The target was an acetyltransferase from Bacteroidales, possibly a single domain of it: MSYRYLALNNRYKKTKNQIGTNTTIVNSEIGLSVFISSGCSIVNTVIQNHSYLNRGTTINYASIGAYCSIGSDVLIGVRKHPTDMISTHPAFYANNKAFETYADRMYCDELPNIEIGNDVWIGSKSTVLGNIRIGDGAVVAYGSVVTKDVPPYAIVGGVPARIIKYRFDKEIIDRLLEIKWWELSDDFFKKYFRLMHDPYEFIHFYLENQVLIEQFRQKADE

The starting binder was a 126-residue nanobody: QVQLVESGGGLVQAGDSLRLSCAASGRTSDIYAMAWFRQAPGKEREFVAAINWKFGTTYYADSVRGRFTISKDNAKNTVNLRMNSLKSEDTAIYYCAARGLPLARGTLSESKFDYWGQGTQVTVSS

In silico complex, binder last:
């Protein structure tokens, strides 16, 4: 067993991360308690704690928050081609391709940037285009193509995806966004995870126990 | 491969404002985020502020929130830190840093940044 394998194995024991077979992770950062199934491709991406990716999912140039549920065969982050030049072909604007081009440098920004919040559920076979923000608690229905930003706690679906409804009334959404429960430690949820089944019970508990709850809050630089 | 150069440091009095700039050169297409850190004498280097390059999403340390503003100028590959209502506790060497990955809540420690400038001194006298 090589030094590289031992270091990775030791990191997995400390991190509780699980990485499936035939999964490629390149220039990416994976948080704690992350599950990445088999056949995934993760490139230039940050994935925060407790998120999981199901089989065959591809993610490029994205930040993925905590507690996300990402289905099978999801595509996040598609390179852009300029549509306001005469041609959309990179022969005329890029020098970073595996094939020969005319360009002596890059003449456009073709790289996507995607921000996916916390507690986001993305259904299998969905596509998220570049330069998209998906808010905390949002849901992307199975087989959707997301072409515009998704508000927090919105449920979207279709091709192109449209808002179907919100998960909760505005008052509950505003309170959950204030509480930011995804910042609470594992020790909080080991003890109190049943509170997560009902937003009214959780919010009531929060309002009565703010000092206690803040003792469980993790700092941003930890 | 990426070079970062800070400017704008100096000596000011408490209550004053100061603007730091950081110019990036070299392979700047590899930069996804930039940040400011600072190190006071005898203390560990600490996070001050950061900005995602594409969306402009900003992050601040609690000690500077509301007083400092980070901004970017993509055309000049620069990031700026406007520091208002300066206190003696803000005295430090300020470092510009850059990383080749997007920012998220868990990525604001110094170990997560790939490129560093040489630093610029800010001294706030009472």
């Amino acid at each position: 067993m090589s030094y590289r394998y031992l270091a990775l194995n030791n990191r997995y024991k400390k991190t509780k991360n699980q990485i499936g077979t035939n999964t490629t992770i390149v220039n990416s950062e994976i948080g704690l308690s992350v599950f990445i199934s088999s056949g995934c491709s993760i490139v230039n991406t940050v994935i925060q704690n407790h998120s999981y990716l199901n089989r065959g999912t591809t993610i490029n140039y994205a930040s993925i928050g905590a507690y996300c549920s990402i289905g099978s065969d999801v595509l996040i982050g598609v390179r852009k081609h300029p549509t306001d030049m005469i041609s959309t072909h990179p022969a005329f604007y890029a020098n970073n391709k595996a094939f020969e081009t005319y360009a002596d440098r890059m003449y456009c920004d073709e790289l996507p940037n995607i921000e996916i919040g916390n507690d986001v559920w993305i259904g299998s076979k969905s596509t998220v285009l570049g330069n998209i923000r998906i808010g905390d608690g949002a849901v992307v229905a199975y087989g959707s193509v997301v072409t515009k930003d998704v508000p927090p706690y919105a449920i979207v679906g279709g091709v192109p995806a449209r808002i179907i409804k919100y998960r909760f009334d505005k008052e509950i959404i505003d309170r959950l966004l204030e509480i930011k429960w995804w910042e609470l430690s594992d020790d909080f949820f080991k003890k109190y995870f049943r509170l997560m089944h009902d937003p009214y019970e959780f919010i009531h508990f929060y309002l009565e126990n703010q000092v206690l709850i803040e003792q469980f809050r993790q700092k941003a630089d930890e | 491969q990426v070079q970062l150069v800070e400017s704008g440091g100096g000596l000011v009095q408490a209550g004053d404002s100061l603007r730091l700039s950081c110019a990036a050169s070299g392979r700047t297409s590899d930069i996804y985020a930039m940040a400011w850190f600072r190190q006071a004498p005898g203390k560990e280097r600490e996070f001050v502020a950061a900005i995602n390059w594409k969306f402009g999403t900003t992050y601040y340390a609690d000690s500077v929130r509301g007083r400092f503003t980070i901004s970017k100028d993509n055309a000049k590959n620069t990031v700026n830190l406007r520091m208002n209502s300066l206190k003696s506790e803000d005295t430090a060497i300020y470092y510009c840093a850059a990383r080749g990955l997007p920012l998220a809540r868990g990525t604001l420690s110094e170990s997560k940044f790939d490129y560093w400038g040489q630093g610029t001194q800010v001294t706030v006298s009472s």

Numbering runs sequentially along each chain, not by an antibody scheme. All structures and binding outcomes here were computed, and none was measured.

The site combined strands, loops and one helical residue, Glu183. The binder's CDR2 met the target's strand residues Asn113 to Glu115, Ile132 and Arg133. CDR3 stretched from the target's Glu29 and Val46 to Glu183 and Ala220, while CDR1 touched its Tyr61.

## Candidate 1

With Tyr32Asn + Phe55Asp, predicted binding weakened greatly, and no reliable pose emerged. The binder's Tyr32 had rested on the target's Tyr61, and Phe55 had covered a patch including the target's Ile114, Glu115 and Ile132. Aspartate plausibly suited this poorly, offering little nonpolar surface and a negative charge beside Glu115, but either replacement could have been responsible.

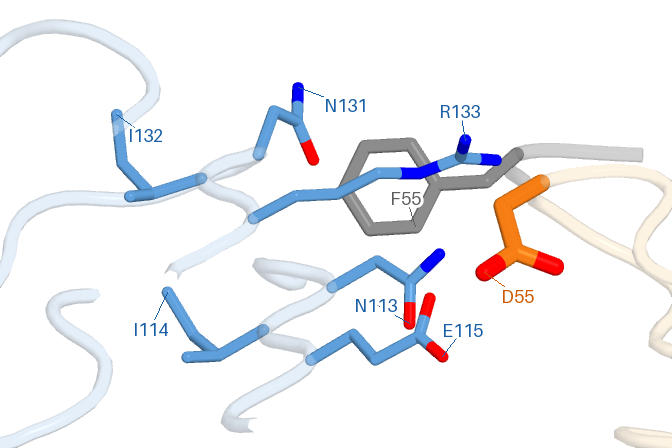
Phe55Asp near the target's Ile114, Glu115 and Ile132, with the old side chain gray, the new one orange and target residues blue. Each close-up shows one of several predicted models, with close polar atoms joined by dashes; the text counts only contacts that most of the models share.

## Candidate 2

The Lys54Ala + Arg105Pro variant, modelled with the target, seemed no different as a binder and was not kept. Ala54 still met the target's Asn113 but lacked lysine's salt bridge to Asp109. Pro105 gave up arginine's salt bridge to the target's Glu183 and hydrogen bond to the Gln218 backbone. These links appeared dispensable here, perhaps because water competes well for surface charges.

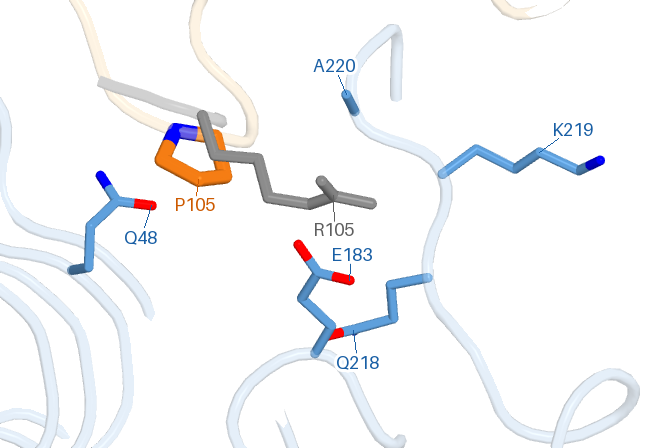
Arg105Pro near the target's Gln48, Glu183, Gln218 and Ala220.

## Candidate 3

As a result of Leu101Phe + Pro102His, much predicted affinity was lost. In CDR3, Leu101 had fitted against the target's Asn27, Glu29, Asn44 and Val46, with Pro102 grazing the surface alongside. Two aromatic rings may have crowded this area, though the model was too uncertain to show it.

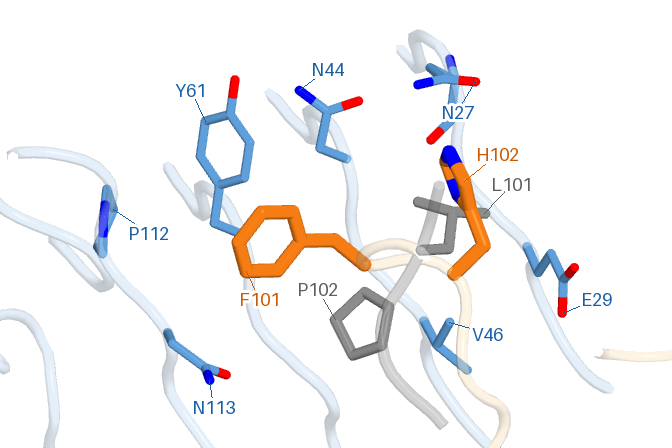
Leu101Phe + Pro102His near the target's Asn27, Glu29, Asn44 and Val46.

## Candidate 4

With Lys112Arg, predicted binding held steady. The CDR3 lysine had only brushed the target's Glu29, whereas arginine lay against it and formed a salt bridge. The binder's Arg99 already paired with that glutamate, so a second partner may have added little. The starting design remained the running best.

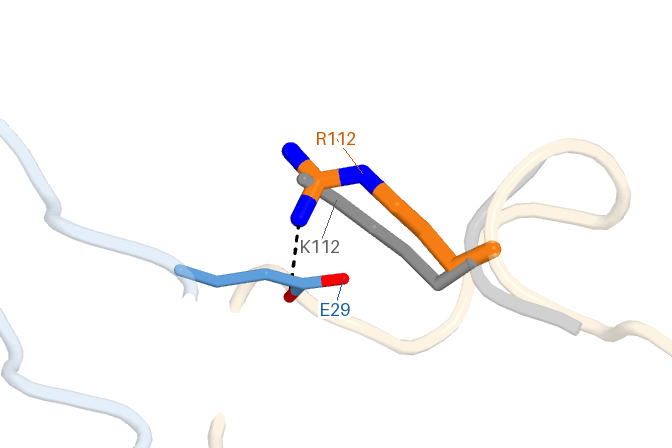
Lys112Arg beside the target's Glu29.

## Candidate 5

Modelled in complex, Gly106Arg appeared to bind about as well as the running best and was set aside. The CDR3 glycine had scarcely met the target. Arginine reached the target's Leu32 and Gln48 and added hydrogen bonds with Gln48 and Glu222. The cost of ordering a long, flexible side chain may have offset these contacts.

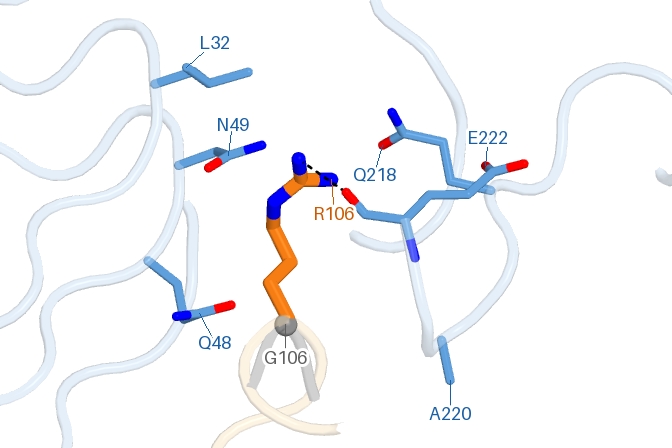
Gly106Arg near the target's Leu32, Gln48 and Glu222.

## Candidate 6

Pro102Leu brought a gain in predicted affinity and became the running best. Where proline had skimmed the surface, leucine settled onto the target's strand residues Ala62, Ser63 and Asn113. Its longer nonpolar side chain probably filled the space better in this setting, although the binder's Leu101 lost contact with the target's Asn27.

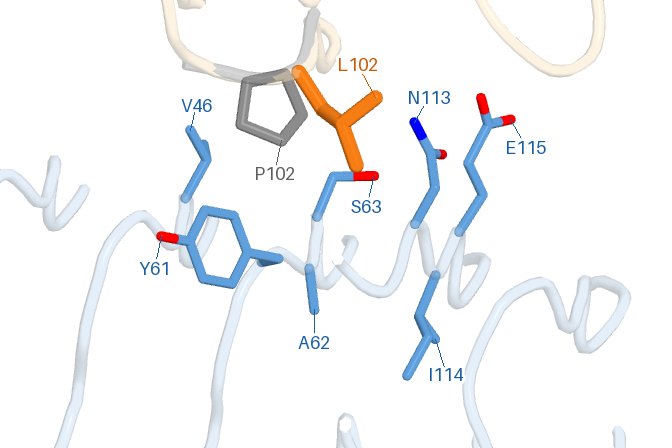
Pro102Leu near the target's Ala62, Ser63 and Asn113.

## Candidate 7

With Tyr32Arg + Arg105Pro, predicted binding weakened. Arg32 only grazed the target's Tyr61, on which tyrosine had rested, and Pro105 again forfeited the links to the target's Glu183 and Gln218. Since Pro105 had been tolerated in candidate 2, the lost aromatic ring was the likelier cause, though the backgrounds differed.

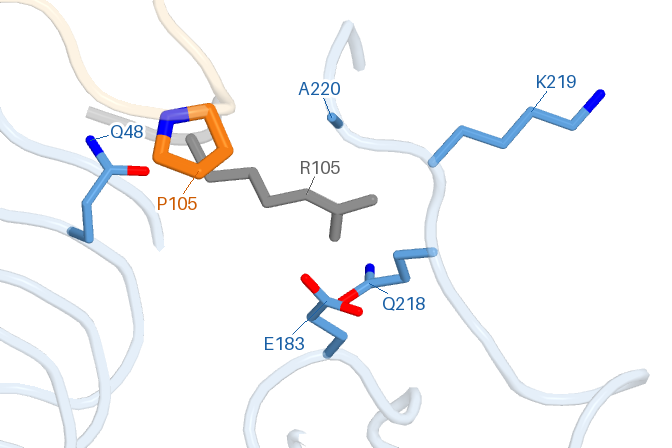
Arg105Pro near the target's Glu183, Gln218 and Ala220.

## Candidate 8

The Asn52Ser + Gly100Val variant was seemingly a stronger binder in the model and became the running best. The smaller Ser52 preserved CDR2's hydrogen bond to the target's Glu115. Val100, like glycine, made no lasting contact, but may have stiffened CDR3. Around it, Leu101 gained the target's Ser28, Leu102 traded the target's Ser63 and Asn113 for Tyr61, and Lys112 paired with the target's Glu29. Neither replacement could be credited alone.

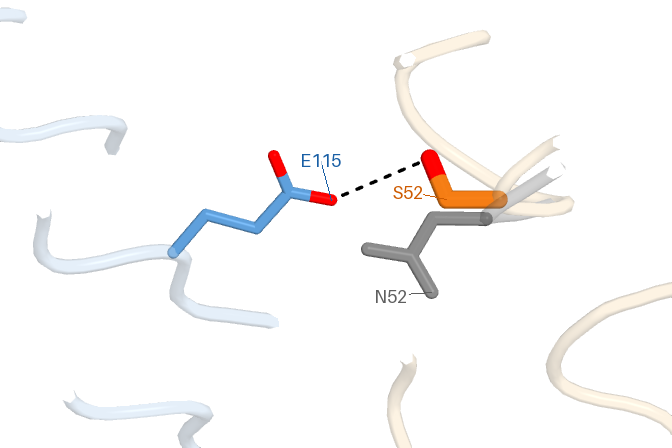
Asn52Ser beside the target's Glu115.

## Candidate 9

Arg99His + Ser109Asp cost a great deal of predicted affinity and left no trustworthy pose. Histidine, shorter and mostly neutral, was unlikely to maintain Arg99's salt bridge to the target's Glu29. The binder's Ser109 had lain near the target's Asp221, so an aspartate there may also have been repelled.

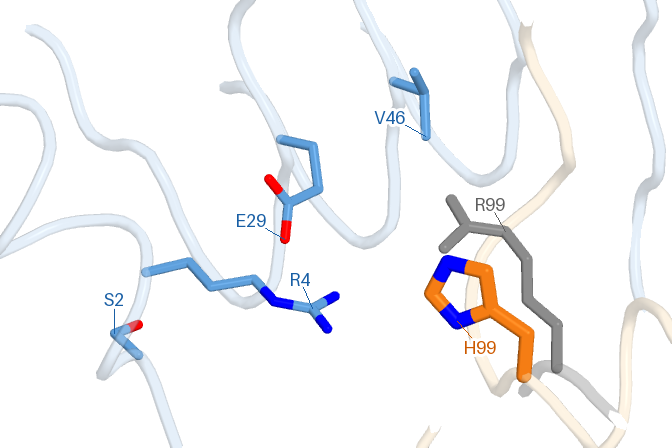
Arg99His near the target's Arg4, Glu29 and Val46.

## Candidate 10

With Phe55Asp + Leu102Asn, predicted binding fell sharply, and the binder could not be placed reliably. Polar groups replaced both the ring over the target's Ile132 and the leucine against its Tyr61 and Ala62. Losing two nonpolar contacts was a plausible cause, though their shares were unknown.

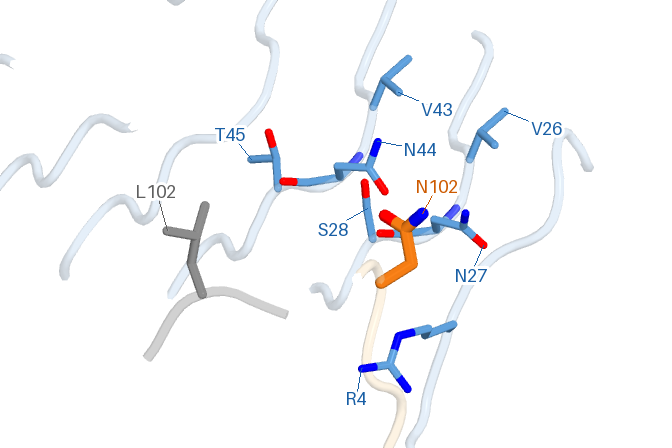
Leu102Asn, laid onto the earlier design's pose, near the target's Asn27, Ser28 and Asn44.

## Candidate 11

The modelled Tyr32Phe + Thr107Glu variant looked a far weaker binder, with no dependable pose. Phe32 retained the ring that had met the target's Tyr61, losing only a hydroxyl. Thr107 had lightly touched the target's Glu29, Val46 and Gln48, so glutamate may have set like charges together. The pairing left that explanation untested.

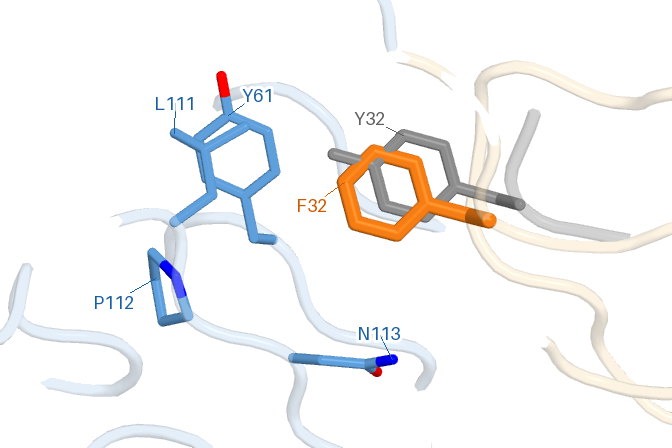
Tyr32Phe near the target's Tyr61, Leu111, Pro112 and Asn113.

## Candidate 12

After Phe55Tyr + Arg105Met, predicted affinity dropped steeply and the pose became uncertain. Methionine could not reproduce arginine's salt bridge to the target's Glu183, but candidate 2 had tolerated that loss. This cast suspicion on Tyr55, whose hydroxyl may not have fitted the patch around the target's Ile132.

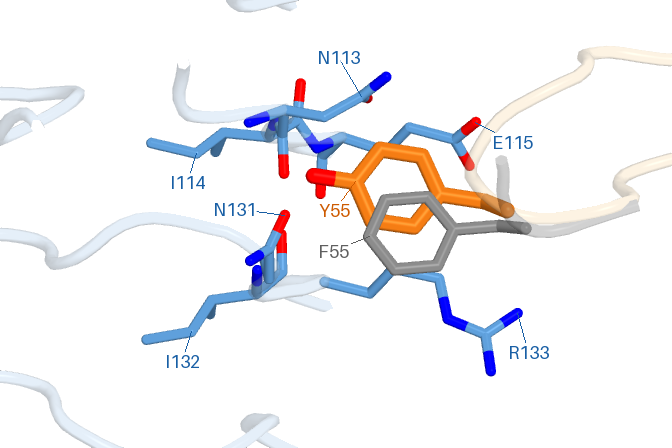
Phe55Tyr, laid onto the earlier design's pose, near the target's Ile114, Glu115 and Ile132.

## Candidate 13

With Leu108Val, predicted binding weakened greatly. Leucine had leaned on the target's Ala220, whereas the shorter valine made a backbone-to-backbone hydrogen bond with it. The binder's Arg105 also left the target's Glu183 and Gln218 for Asp136 and Gln48. Leucine therefore seemed to help position this stretch of CDR3.

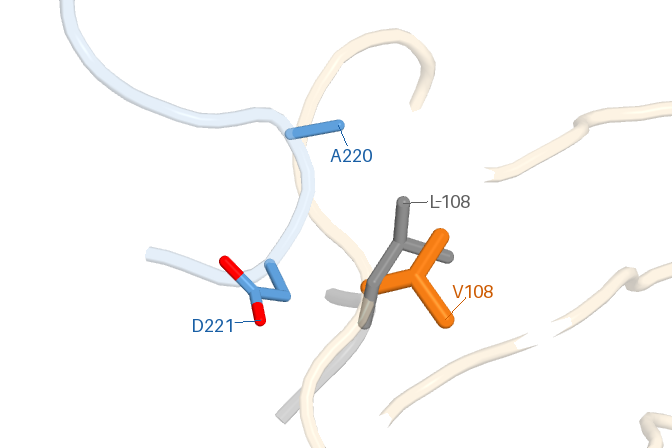
Leu108Val beside the target's Ala220 and Asp221.

## Candidate 14

In the model, Leu101Val + Asp114Glu appeared to be a much weaker binder. Leucine had contacted the target's Ser28, Glu29, Asn44 and Val46, while valine only brushed Glu29 and Val46. The binder's position 114 made no stable contact in either form. Valine's shorter reach was the likelier cause, although an indirect effect of Glu114 remained possible.

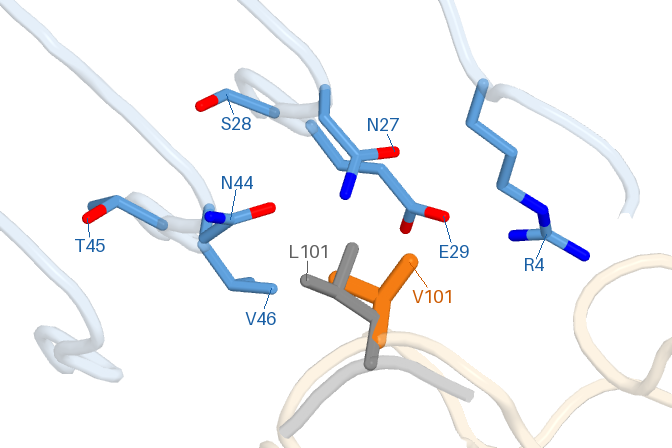
Leu101Val near the target's Ser28, Glu29, Asn44 and Val46.

## Candidate 15

As a result of Phe55Ile + Gly106Glu, predicted affinity fell heavily, and no credible pose remained. Isoleucine was nonpolar but lacked the flat ring that had spread between the target's Asn113 and Arg133. Gly106 had hydrogen-bonded to the target's Gln48 through its backbone. Arginine had been tolerated at 106, so glutamate's charge or Ile55's shape seemed likelier causes than bulk at 106.

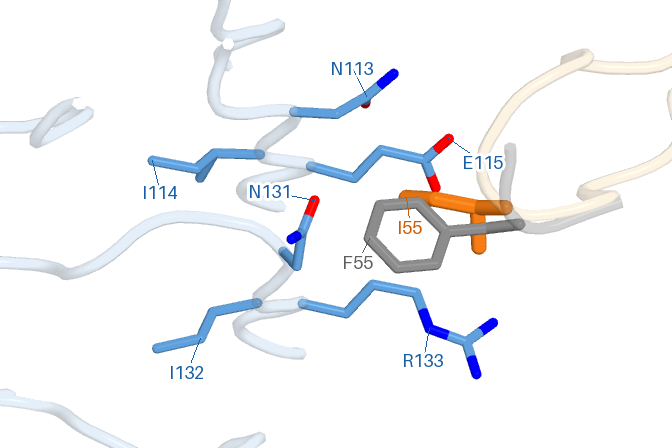
Phe55Ile, laid onto the earlier design's pose, near the target's Asn113, Ile132 and Arg133.

## Candidate 16

With Ser29Ala, predicted binding held steady, and the running best stayed. Neither side chain at this CDR1 position made sustained contact with the target, so the hydroxyl apparently mattered little.

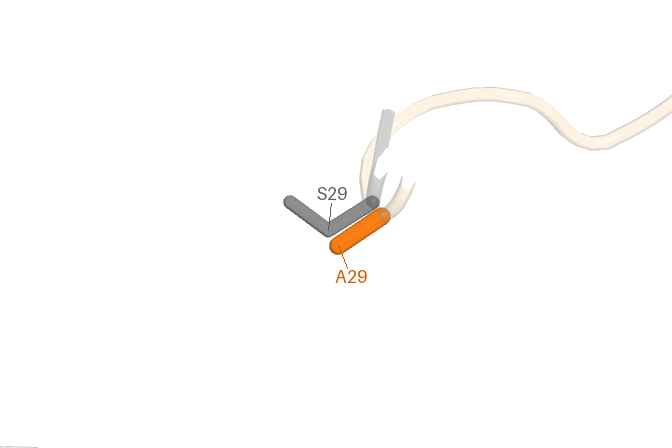
Ser29Ala, with no target residue close enough to be drawn.

## Candidate 17

The Asp30Gly + Leu102Pro variant, modelled with the target, seemed a stronger binder and became the running best. Gly30 grazed the target's Leu111, where aspartate had made no stable contact. The binder's Tyr32 moved from the target's Tyr61 onto Leu111 and Asn113, hydrogen-bonding to the Pro112 backbone. The restored Pro102 now sat on the target's Val46, Ala62 and Ser63. Glycine may have freed CDR1 to shift, but the replacements were not separated. Since leucine had outperformed proline in candidate 6, the preference at 102 may have depended on context.

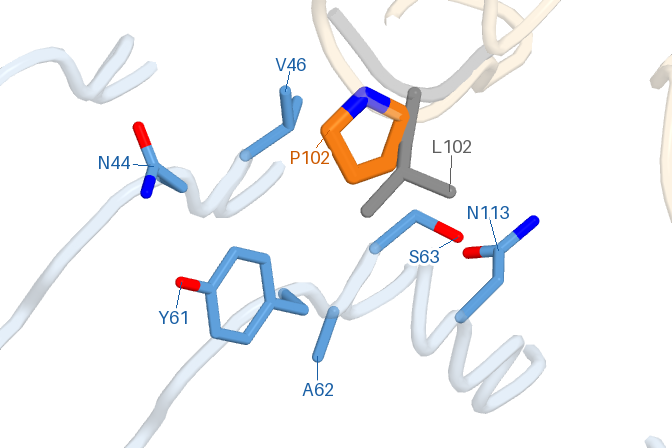
Leu102Pro near the target's Val46, Tyr61, Ala62 and Ser63.

## The final design

Candidate 17 was the best overall, carrying Asp30Gly + Asn52Ser + Gly100Val relative to the start. It was predicted to bind far better than the starting nanobody, with a confidently modelled interface.

Its sequence was: QVQLVESGGGLVQAGDSLRLSCAASGRTSGIYAMAWFRQAPGKEREFVAAISWKFGTTYYADSVRGRFTISKDNAKNTVNLRMNSLKSEDTAIYYCAARVLPLARGTLSESKFDYWGQGTQVTVSS

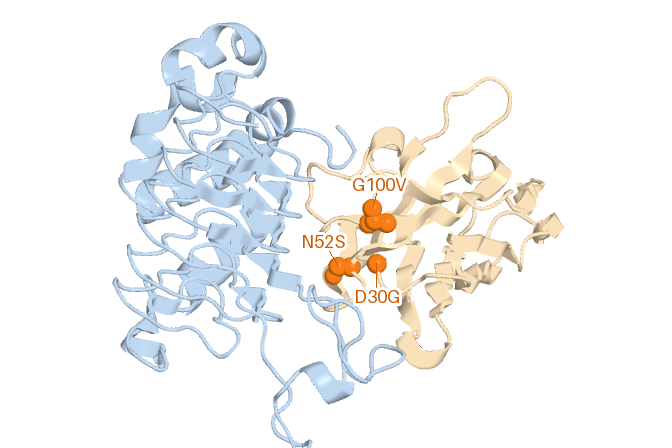
The whole final complex, with the target pale blue, the binder pale orange and side chains that differ from the start as orange spheres.

## What this target wants

The predictions favored leucine at binder position 108, against the target's Ala220, and at 101, against its Glu29 and Asn44. They also favored Phe55 over the Ile132 patch, Tyr32 by Leu111 and Asn113, and positively charged Arg99 facing Glu29. Of these five, only Leu108 was tested alone.

Binder position 102 suited nonpolar leucine or proline near the target's Ala62, while Ser52 and Thr57 supplied hydrogen bonds to its Glu115. Gly30 and Val100 accompanied predicted gains with little direct contact, perhaps by shaping the loops.

The models argued against shortening either leucine, replacing Phe55 even with a similar residue, or placing acidic side chains near the target's Glu29, Glu115 or Asp221. Extra arginines at binder positions 106 and 112 added contacts without improving predicted binding.